# A nanobody against a Chitinophagaceae carboxypeptidase-like regulatory domain-containing protein

The target is a carboxypeptidase-like regulatory domain-containing protein from Chitinophagaceae, possibly a single domain of it.

Target sequence: MQNKQLLFVLLILFFSSRGIAQADSRTLTGIVTTEHGTPIEGVSVQIKGKRYFSGSQADGIYYIPVKESDSVLVFRYAGYNTQEVKITGEREYNISLRKKTPQFASSFR

Starting nanobody, numbered sequentially along the chain: QVQLVESGGGLVQAGGSLRLSCAASGFTSRIFIMAWYRQAPGKEREWVAAIEVKDGDTKYADSVKGRFTISRDNAKNTVYLQMNSLKPEDTAVYYCYVVSRGTYWGQGTQVTVSA

The two are predicted to dock like this:
Amino acid sequence: MQNKQLLFVLLILFFSSRGIAQADSRTLTGIVTTEHGTPIEGVSVQIKGKRYFSGSQADGIYYIPVKESDSVLVFRYAGYNTQEVKITGEREYNISLRKKTPQFASSFR
Amino acid sequence: QVQLVESGGGLVQAGGSLRLSCAASGFTSRIFIMAWYRQAPGKEREWVAAIEVKDGDTKYADSVKGRFTISRDNAKNTVYLQMNSLKPEDTAVYYCYVVSRGTYWGQGTQVTVSA
Repeated sequence: MQNKQLLFVLLILFFSSRGIAQADSRTLTGIVTTEHGTPIEGVSVQIKGKRYFSGSQADGIYYIPVKESDSVLVFRYAGYNTQEVKITGEREYNISLRKKTPQFASSFR
Repeated sequence: QVQLVESGGGLVQAGGSLRLSCAASGFTSRIFIMAWYRQAPGKEREWVAAIEVKDGDTKYADSVKGRFTISRDNAKNTVYLQMNSLKPEDTAVYYCYVVSRGTYWGQGTQVTVSA
């Protein structure tokens, strides 16, 4: 009769492990904007070290599926500083990109 | 329907204060950013301040830093602009700006600062 109680305890632990593992399947999302909140379309969103990427849409929103082993997102847009963001377990990452300091504007001074 | 209702504008003497409000309603997607822009006659519309809804982070234009404070009431989806130490140069139409799935502008509220 003690084997029934041991079996129930093992089943509870097994179900708890399943629930924890299910929290790992995710698509990250967010918005990419200028420093002033203007959405930016066509920003490259890439997992560091991998070749595939996503892009921000006309409303600035992006979606990128990630695995638990993925650790850094890279946001690239022409004329703006590249930004790297650590993946911390949240689903939403909102990014403000800064324009590069124009070299020719400095030259005109 | 999405609505942005601005209030709190008016006529005030230099050195005075005003508090602008913008109540957002009818959004079916989450709001990411709420902000204020302003436009003086004959000038381009310029950014004044913004608040990021998720984290509460605030940013200000240099011309208003230390005088203006943006804040938000999460329960009401309302953003405020507390404007202190007002100058004649702050005279403009002030616009609420909301970023969600798309961008949305209020109709504007006039702020006039007399010398």

Every structure and every verdict on binding here comes from computation, and none from measurement.

## The CDR loops and their target partners

The first candidate makes two replacements in the binder, R to Q at position 30 and Y to D at position 97, and is predicted to be a far weaker binder than the starting design, which serves as the template. In the template, R30 of CDR1 forms a salt bridge with target E92, and Y97 of CDR3 hydrogen-bonds to the backbone of target G37. Glutamine has no charge for the bridge, and aspartate lacks tyrosine's reach. The candidate cannot be placed reliably, however, and the blame cannot be divided between the replacements.

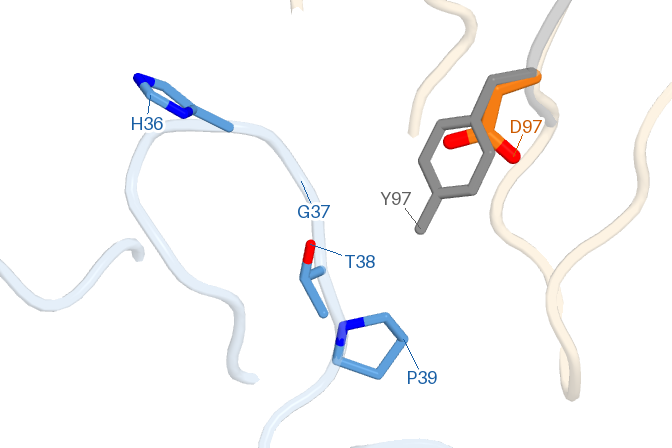
Y to D at position 97, laid onto the template's pose near target H36, G37, T38 and P39, with the old side chain gray, the new one orange and target residues blue. Here and below, any dashes link polar atoms that lie close in one sampled model; the discussion ignores those that don't recur across predictions.

Next comes E to Y at position 52, in CDR2. If I had to sum up the prediction, it would be "much worse". The template's E52 only grazes target N94, and with tyrosine the complex has no dependable arrangement. Such a faint contact does not explain so large a loss, though the ring may be hard to accommodate.

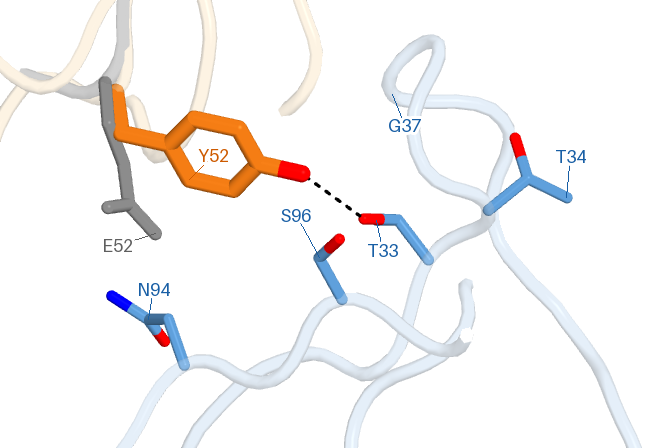
E to Y at position 52, with target T33, T34, G37, N94 and S96.

Introduced alone, Y to V at position 97 gives a predicted affinity that is badly compromised. Valine has no hydroxyl to offer the backbone of target G37, and the modelled binding mode becomes uncertain. This time position 97 is isolated, so I infer that the tyrosine matters, probably for its length and hydrogen bonding together.

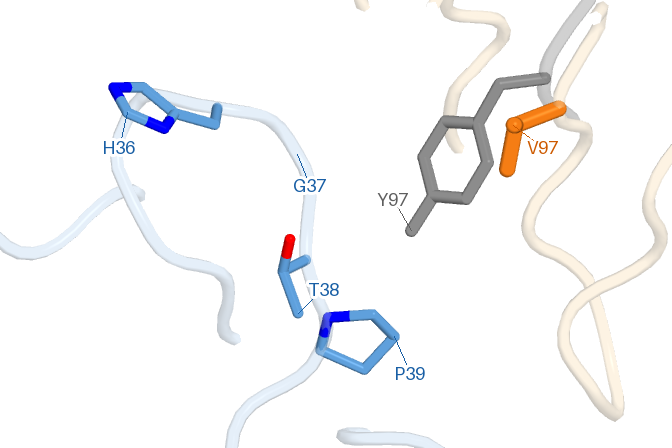
Y to V at position 97, with target H36, G37, T38 and P39.

The candidate with R to Y at position 30 and I to V at position 33 is expected to bind the target far worse. Tyrosine gives up the salt bridge to target E92, while valine shortens a side chain that rests against target T33. No trustworthy placement emerges, and either replacement, or both, could be responsible.

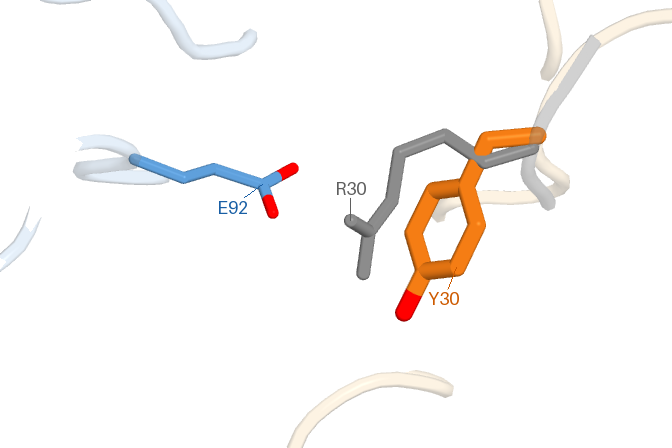
R to Y at position 30, with target E92.

As a variant of the template, F to V at position 32 is predicted to be a much weaker binder. This CDR1 phenylalanine lies against target I31 and I61, a greasy pair well suited to an aromatic ring. With valine the docking is unresolved. Since valine is also hydrophobic, the likely shortfall is in size and shape.

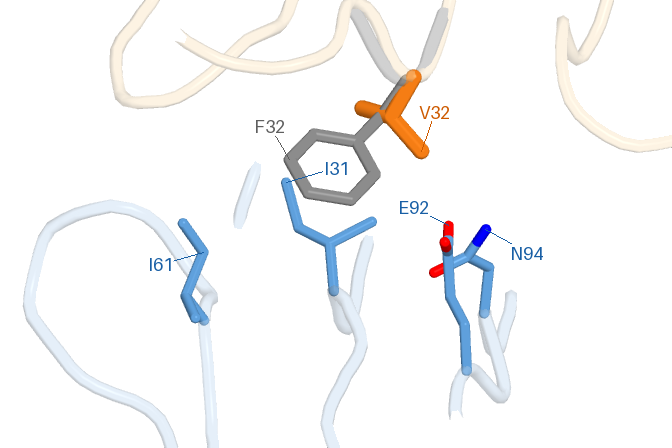
F to V at position 32, laid onto the template's pose near target I31, I61, E92 and N94.

For E to K at position 52, the computed verdict is "far worse". The light touch on target N94 gives way to a complex with no settled geometry. Charge reversal may contribute, but neutral tyrosine also fares badly, so losing the glutamate itself is the simpler reading. The template's contacts do not show why.

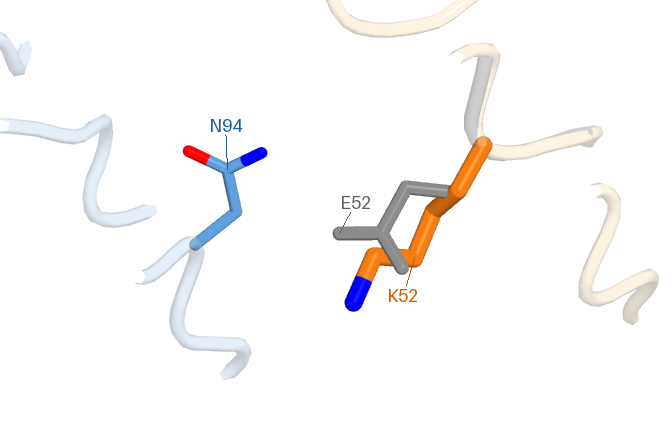
E to K at position 52, laid onto the template's pose near target N94.

Introduced together, R to S at position 30 and S to T at position 100 give a predicted affinity that is improved. Neither new side chain does much directly. Binder S30 gives up the bridge to target E92 and finds no lasting partner. In CDR3, T100 just brushes target I31, where serine brushed I31 and I61.

What changes is the pose. Binder F32 leaves target I61 and now lies along N94, I95 and S96. Binder I33 moves from target T33 to G37, and binder K54 stops leaning on target E92. The gain plausibly comes from this reseating, though I cannot assign it to either replacement. It does show that a design can do without the R30 salt bridge. This candidate becomes the template, and S30 and T100 are carried forward.

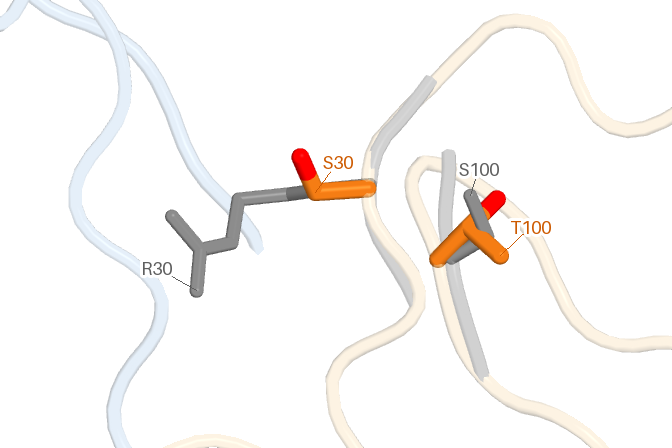
R to S at position 30 and S to T at position 100, with the old binder laid onto the new pose and no target residue close enough to draw.

## Around target N94, I95 and S96

The variant with F to R at position 32 is predicted to bind far worse than the new template. Phenylalanine spreads a flat, nonpolar face over target N94, I95 and S96, whereas the arginine version has no well-defined position on the target. Arginine is large too, but flexible and charged, which suggests that bulk alone is not enough here.

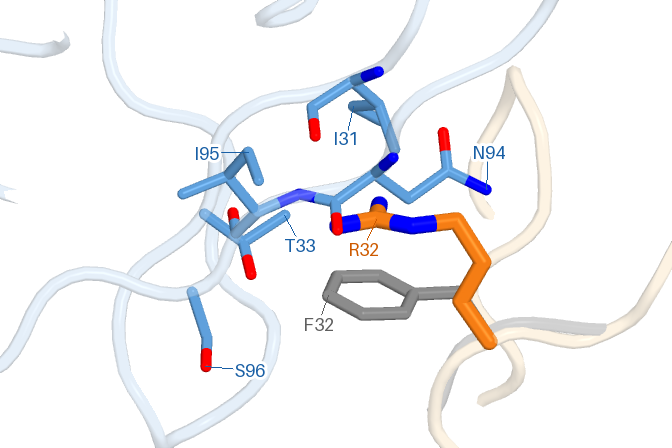
F to R at position 32, laid onto the template's pose near target I31, T33, N94, I95 and S96.

Combining F to Y at position 32 with T to I at position 103 makes a much weaker binder in the prediction. Yet the contacts look attractive. Binder Y32 stays against target N94 and I95 and hydrogen-bonds to both the backbone and side chain of S96. Binder I103, in CDR3, keeps threonine's contact with target P39 and adds I31. Elsewhere, binder R101 gains a salt bridge with target E92, while binder K59 loses its packing against target E35.

These contacts do not account for the drop, and neither replacement is tested alone. In general, a new hydrogen bond must repay the cost of stripping water from its partners, so it need not be a net gain.

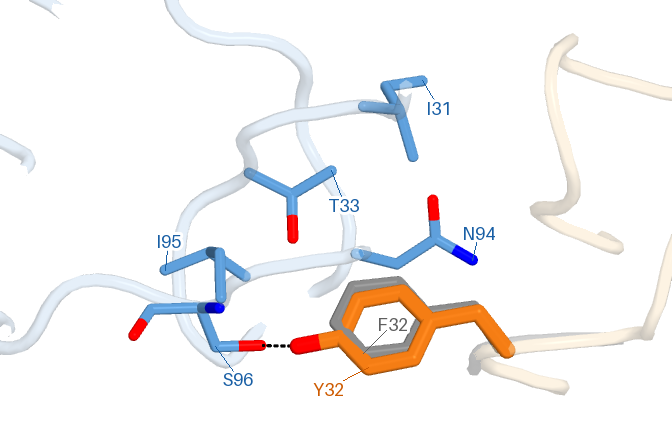
F to Y at position 32, with target I31, T33, N94, I95 and S96.

My summary of the prediction for F to N at position 32 with T to I at position 100 is "much worse". Asparagine puts a small amide where the ring covered target N94 to S96, and isoleucine removes a hydroxyl near target I31. The model cannot seat this candidate convincingly. The other results at position 32 make the lost ring a reasonable suspect, but I100 is not cleared.

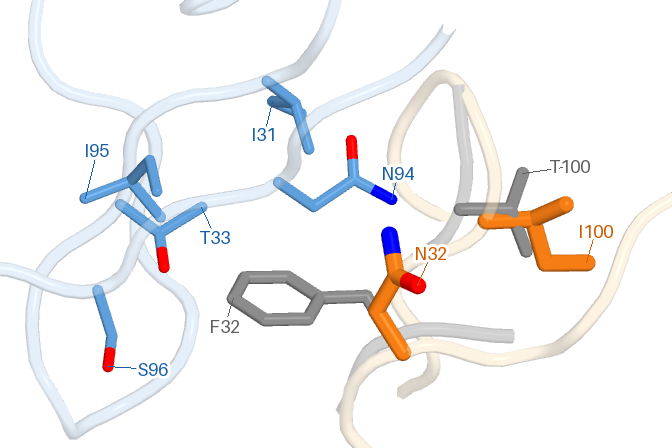
F to N at position 32 and T to I at position 100, laid onto the template's pose near target I31, T33, N94, I95 and S96.

With E to S at position 52 and Y to K at position 97, the computed affinity is severely compromised. In the current pose, binder E52 hydrogen-bonds to target S96, and binder Y97 both presses against target G37 and bonds to its backbone. Serine is probably too short to stand in for the glutamate, and lysine has no flat face to lay on the glycine. With both replaced and the complex ill-defined, their effects cannot be separated.

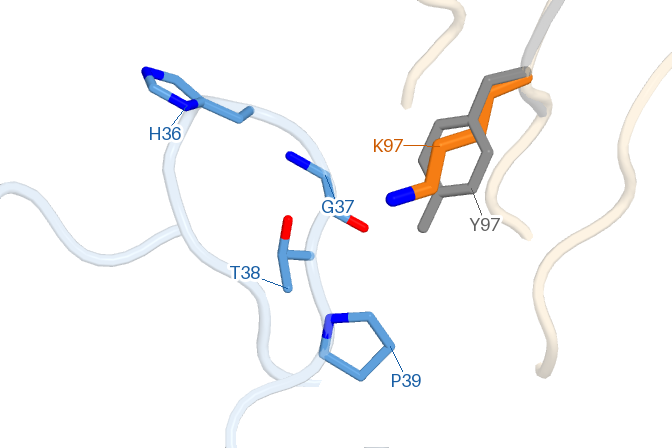
Y to K at position 97, laid onto the template's pose near target H36, G37, T38 and P39.

The variant with only F to S at position 32 is expected to bind the target much worse. Serine is too small to cover target N94, I95 and S96, and no reliable complex appears. Taken with valine and arginine, this suggests that the site wants the broad hydrophobic surface of phenylalanine.

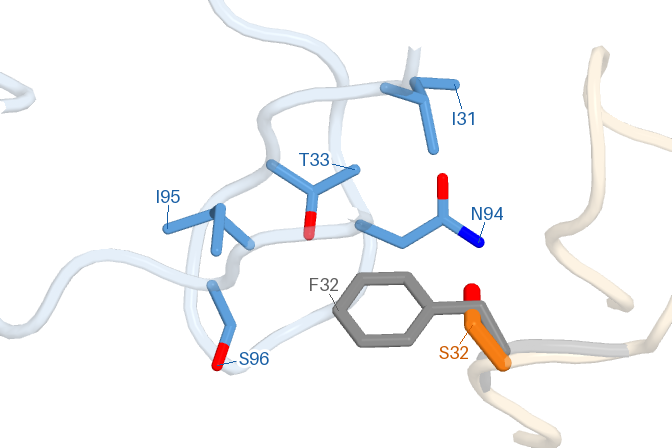
F to S at position 32, laid onto the template's pose near target I31, T33, N94, I95 and S96.

## CDR3 at target T29 and G37

As a variant of the template, R to H at position 101 is modelled as a far weaker binder. The arginine hydrogen-bonds to target T29 and Y63 and lies against T29 and E92. With histidine, the binder's placement is in doubt. A shorter, mostly neutral side chain presumably cannot span these partners or complement the acidic E92.

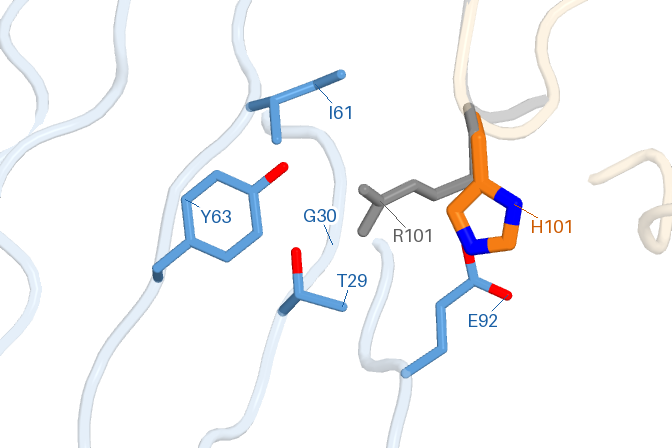
R to H at position 101, laid onto the template's pose near target T29, G30, I61, Y63 and E92.

For Y to R at position 97, the forecast is "far worse". Here the new contact is visible: arginine hydrogen-bonds to target T38, but loses both the packing on G37 and the bond to its backbone. Glycine has no side chain, so a ring can lie close against its main chain. That fit may be what arginine, valine, aspartate and lysine all lack.

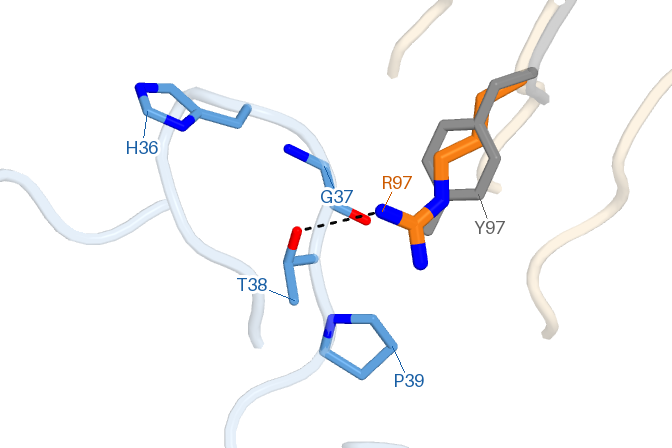
Y to R at position 97, with target H36, G37, T38 and P39.

## The target loop from E35 to G37

Introduced as a pair, I to S at position 33 and A to T at position 50 give a predicted affinity that is compromised, though less severely than in the preceding candidate. Binder I33 sits against target G37, while serine makes no persistent contact. In CDR2, T50 turns alanine's glancing touch on target E35 into a backbone hydrogen bond, but binder K59 loses its salt bridge to that same glutamate. The new bond apparently does not make up for the lost packing and charge pairing, although the replacements cannot be judged separately.

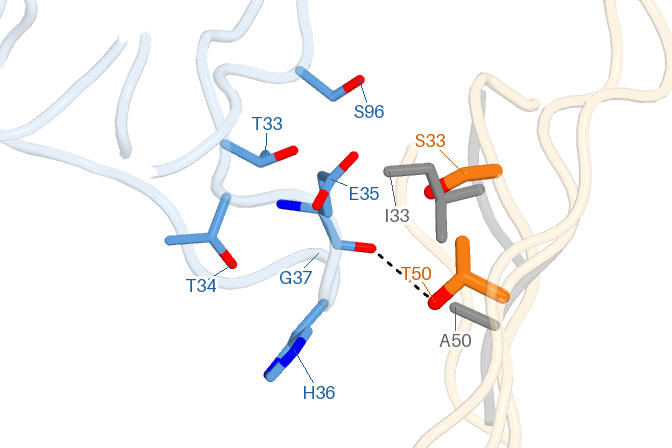
I to S at position 33 and A to T at position 50, with target T33, T34, E35, H36, G37 and S96.

The variant with I to L at position 33 is predicted to bind the target better. Leucine keeps the contact with target G37, and binder R101 gains a salt bridge with target E92. Leucine is as hydrophobic as isoleucine but branches farther from the backbone, which may let the binder settle more comfortably. The bridge may help, but it also appears in the much poorer candidate with Y32 and I103, so it guarantees nothing. L33 is carried forward.

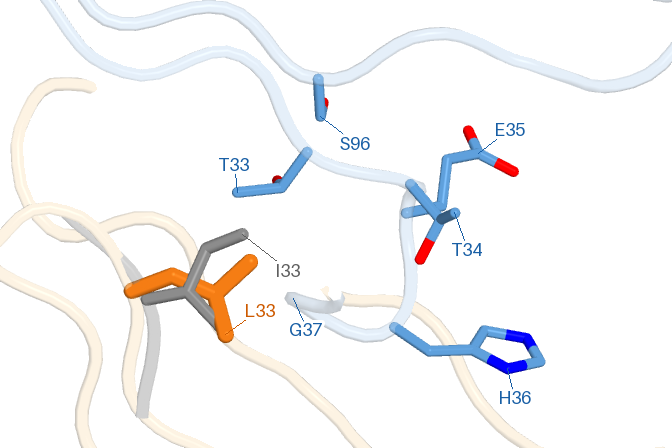
I to L at position 33, with target T33, T34, E35, H36, G37 and S96.

## What this target wants

The best design carries R to S at position 30, I to L at position 33 and S to T at position 100. It is predicted to bind far better than the starting nanobody, with moderate confidence in the modelled interface.

Final sequence: QVQLVESGGGLVQAGGSLRLSCAASGFTSSIFLMAWYRQAPGKEREWVAAIEVKDGDTKYADSVKGRFTISRDNAKNTVYLQMNSLKPEDTAVYYCYVVTRGTYWGQGTQVTVSA

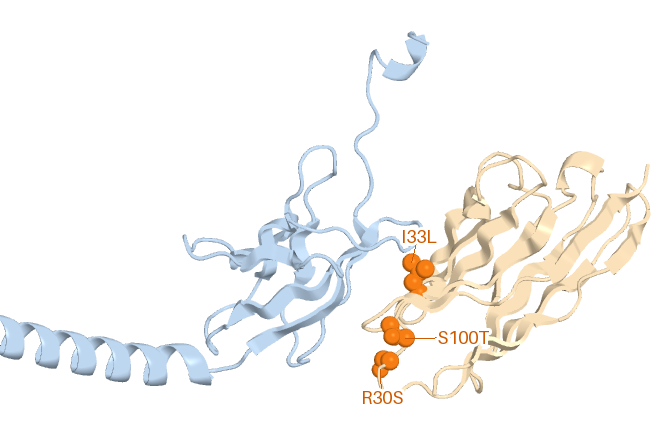
The whole final complex, with the target pale blue, the binder pale orange and the side chains that differ from the start as orange spheres.

The predictions favor a binder that holds the target's E35 to P39 loop and the stretch from N94 to S96. For the loop, they favor tyrosine at binder position 97, lying on G37 and bonding to its backbone, with a hydrophobic residue at 33, where leucine does best of those tried. Along N94 to S96, they favor phenylalanine at binder position 32 and glutamate at 52, which bonds to S96. Binder position 101 is best left a long, positive arginine, reaching target T29, I61 and E92. Binder S30 and T100 are favored as a pair, despite scarcely meeting the target.

Supporting contacts, none tested in isolation, come from binder Y37 and W47 on target H36, binder K59 on target E35, binder V99 on target I31 and G37, and binder T103 on target P39.

The predictions argue against small or charged side chains at binder positions 32 and 97, tyrosine or lysine at 52, and histidine at 101. They also argue against chasing hydrogen bonds at the expense of existing packing or of the binder's K59 contact with target E35.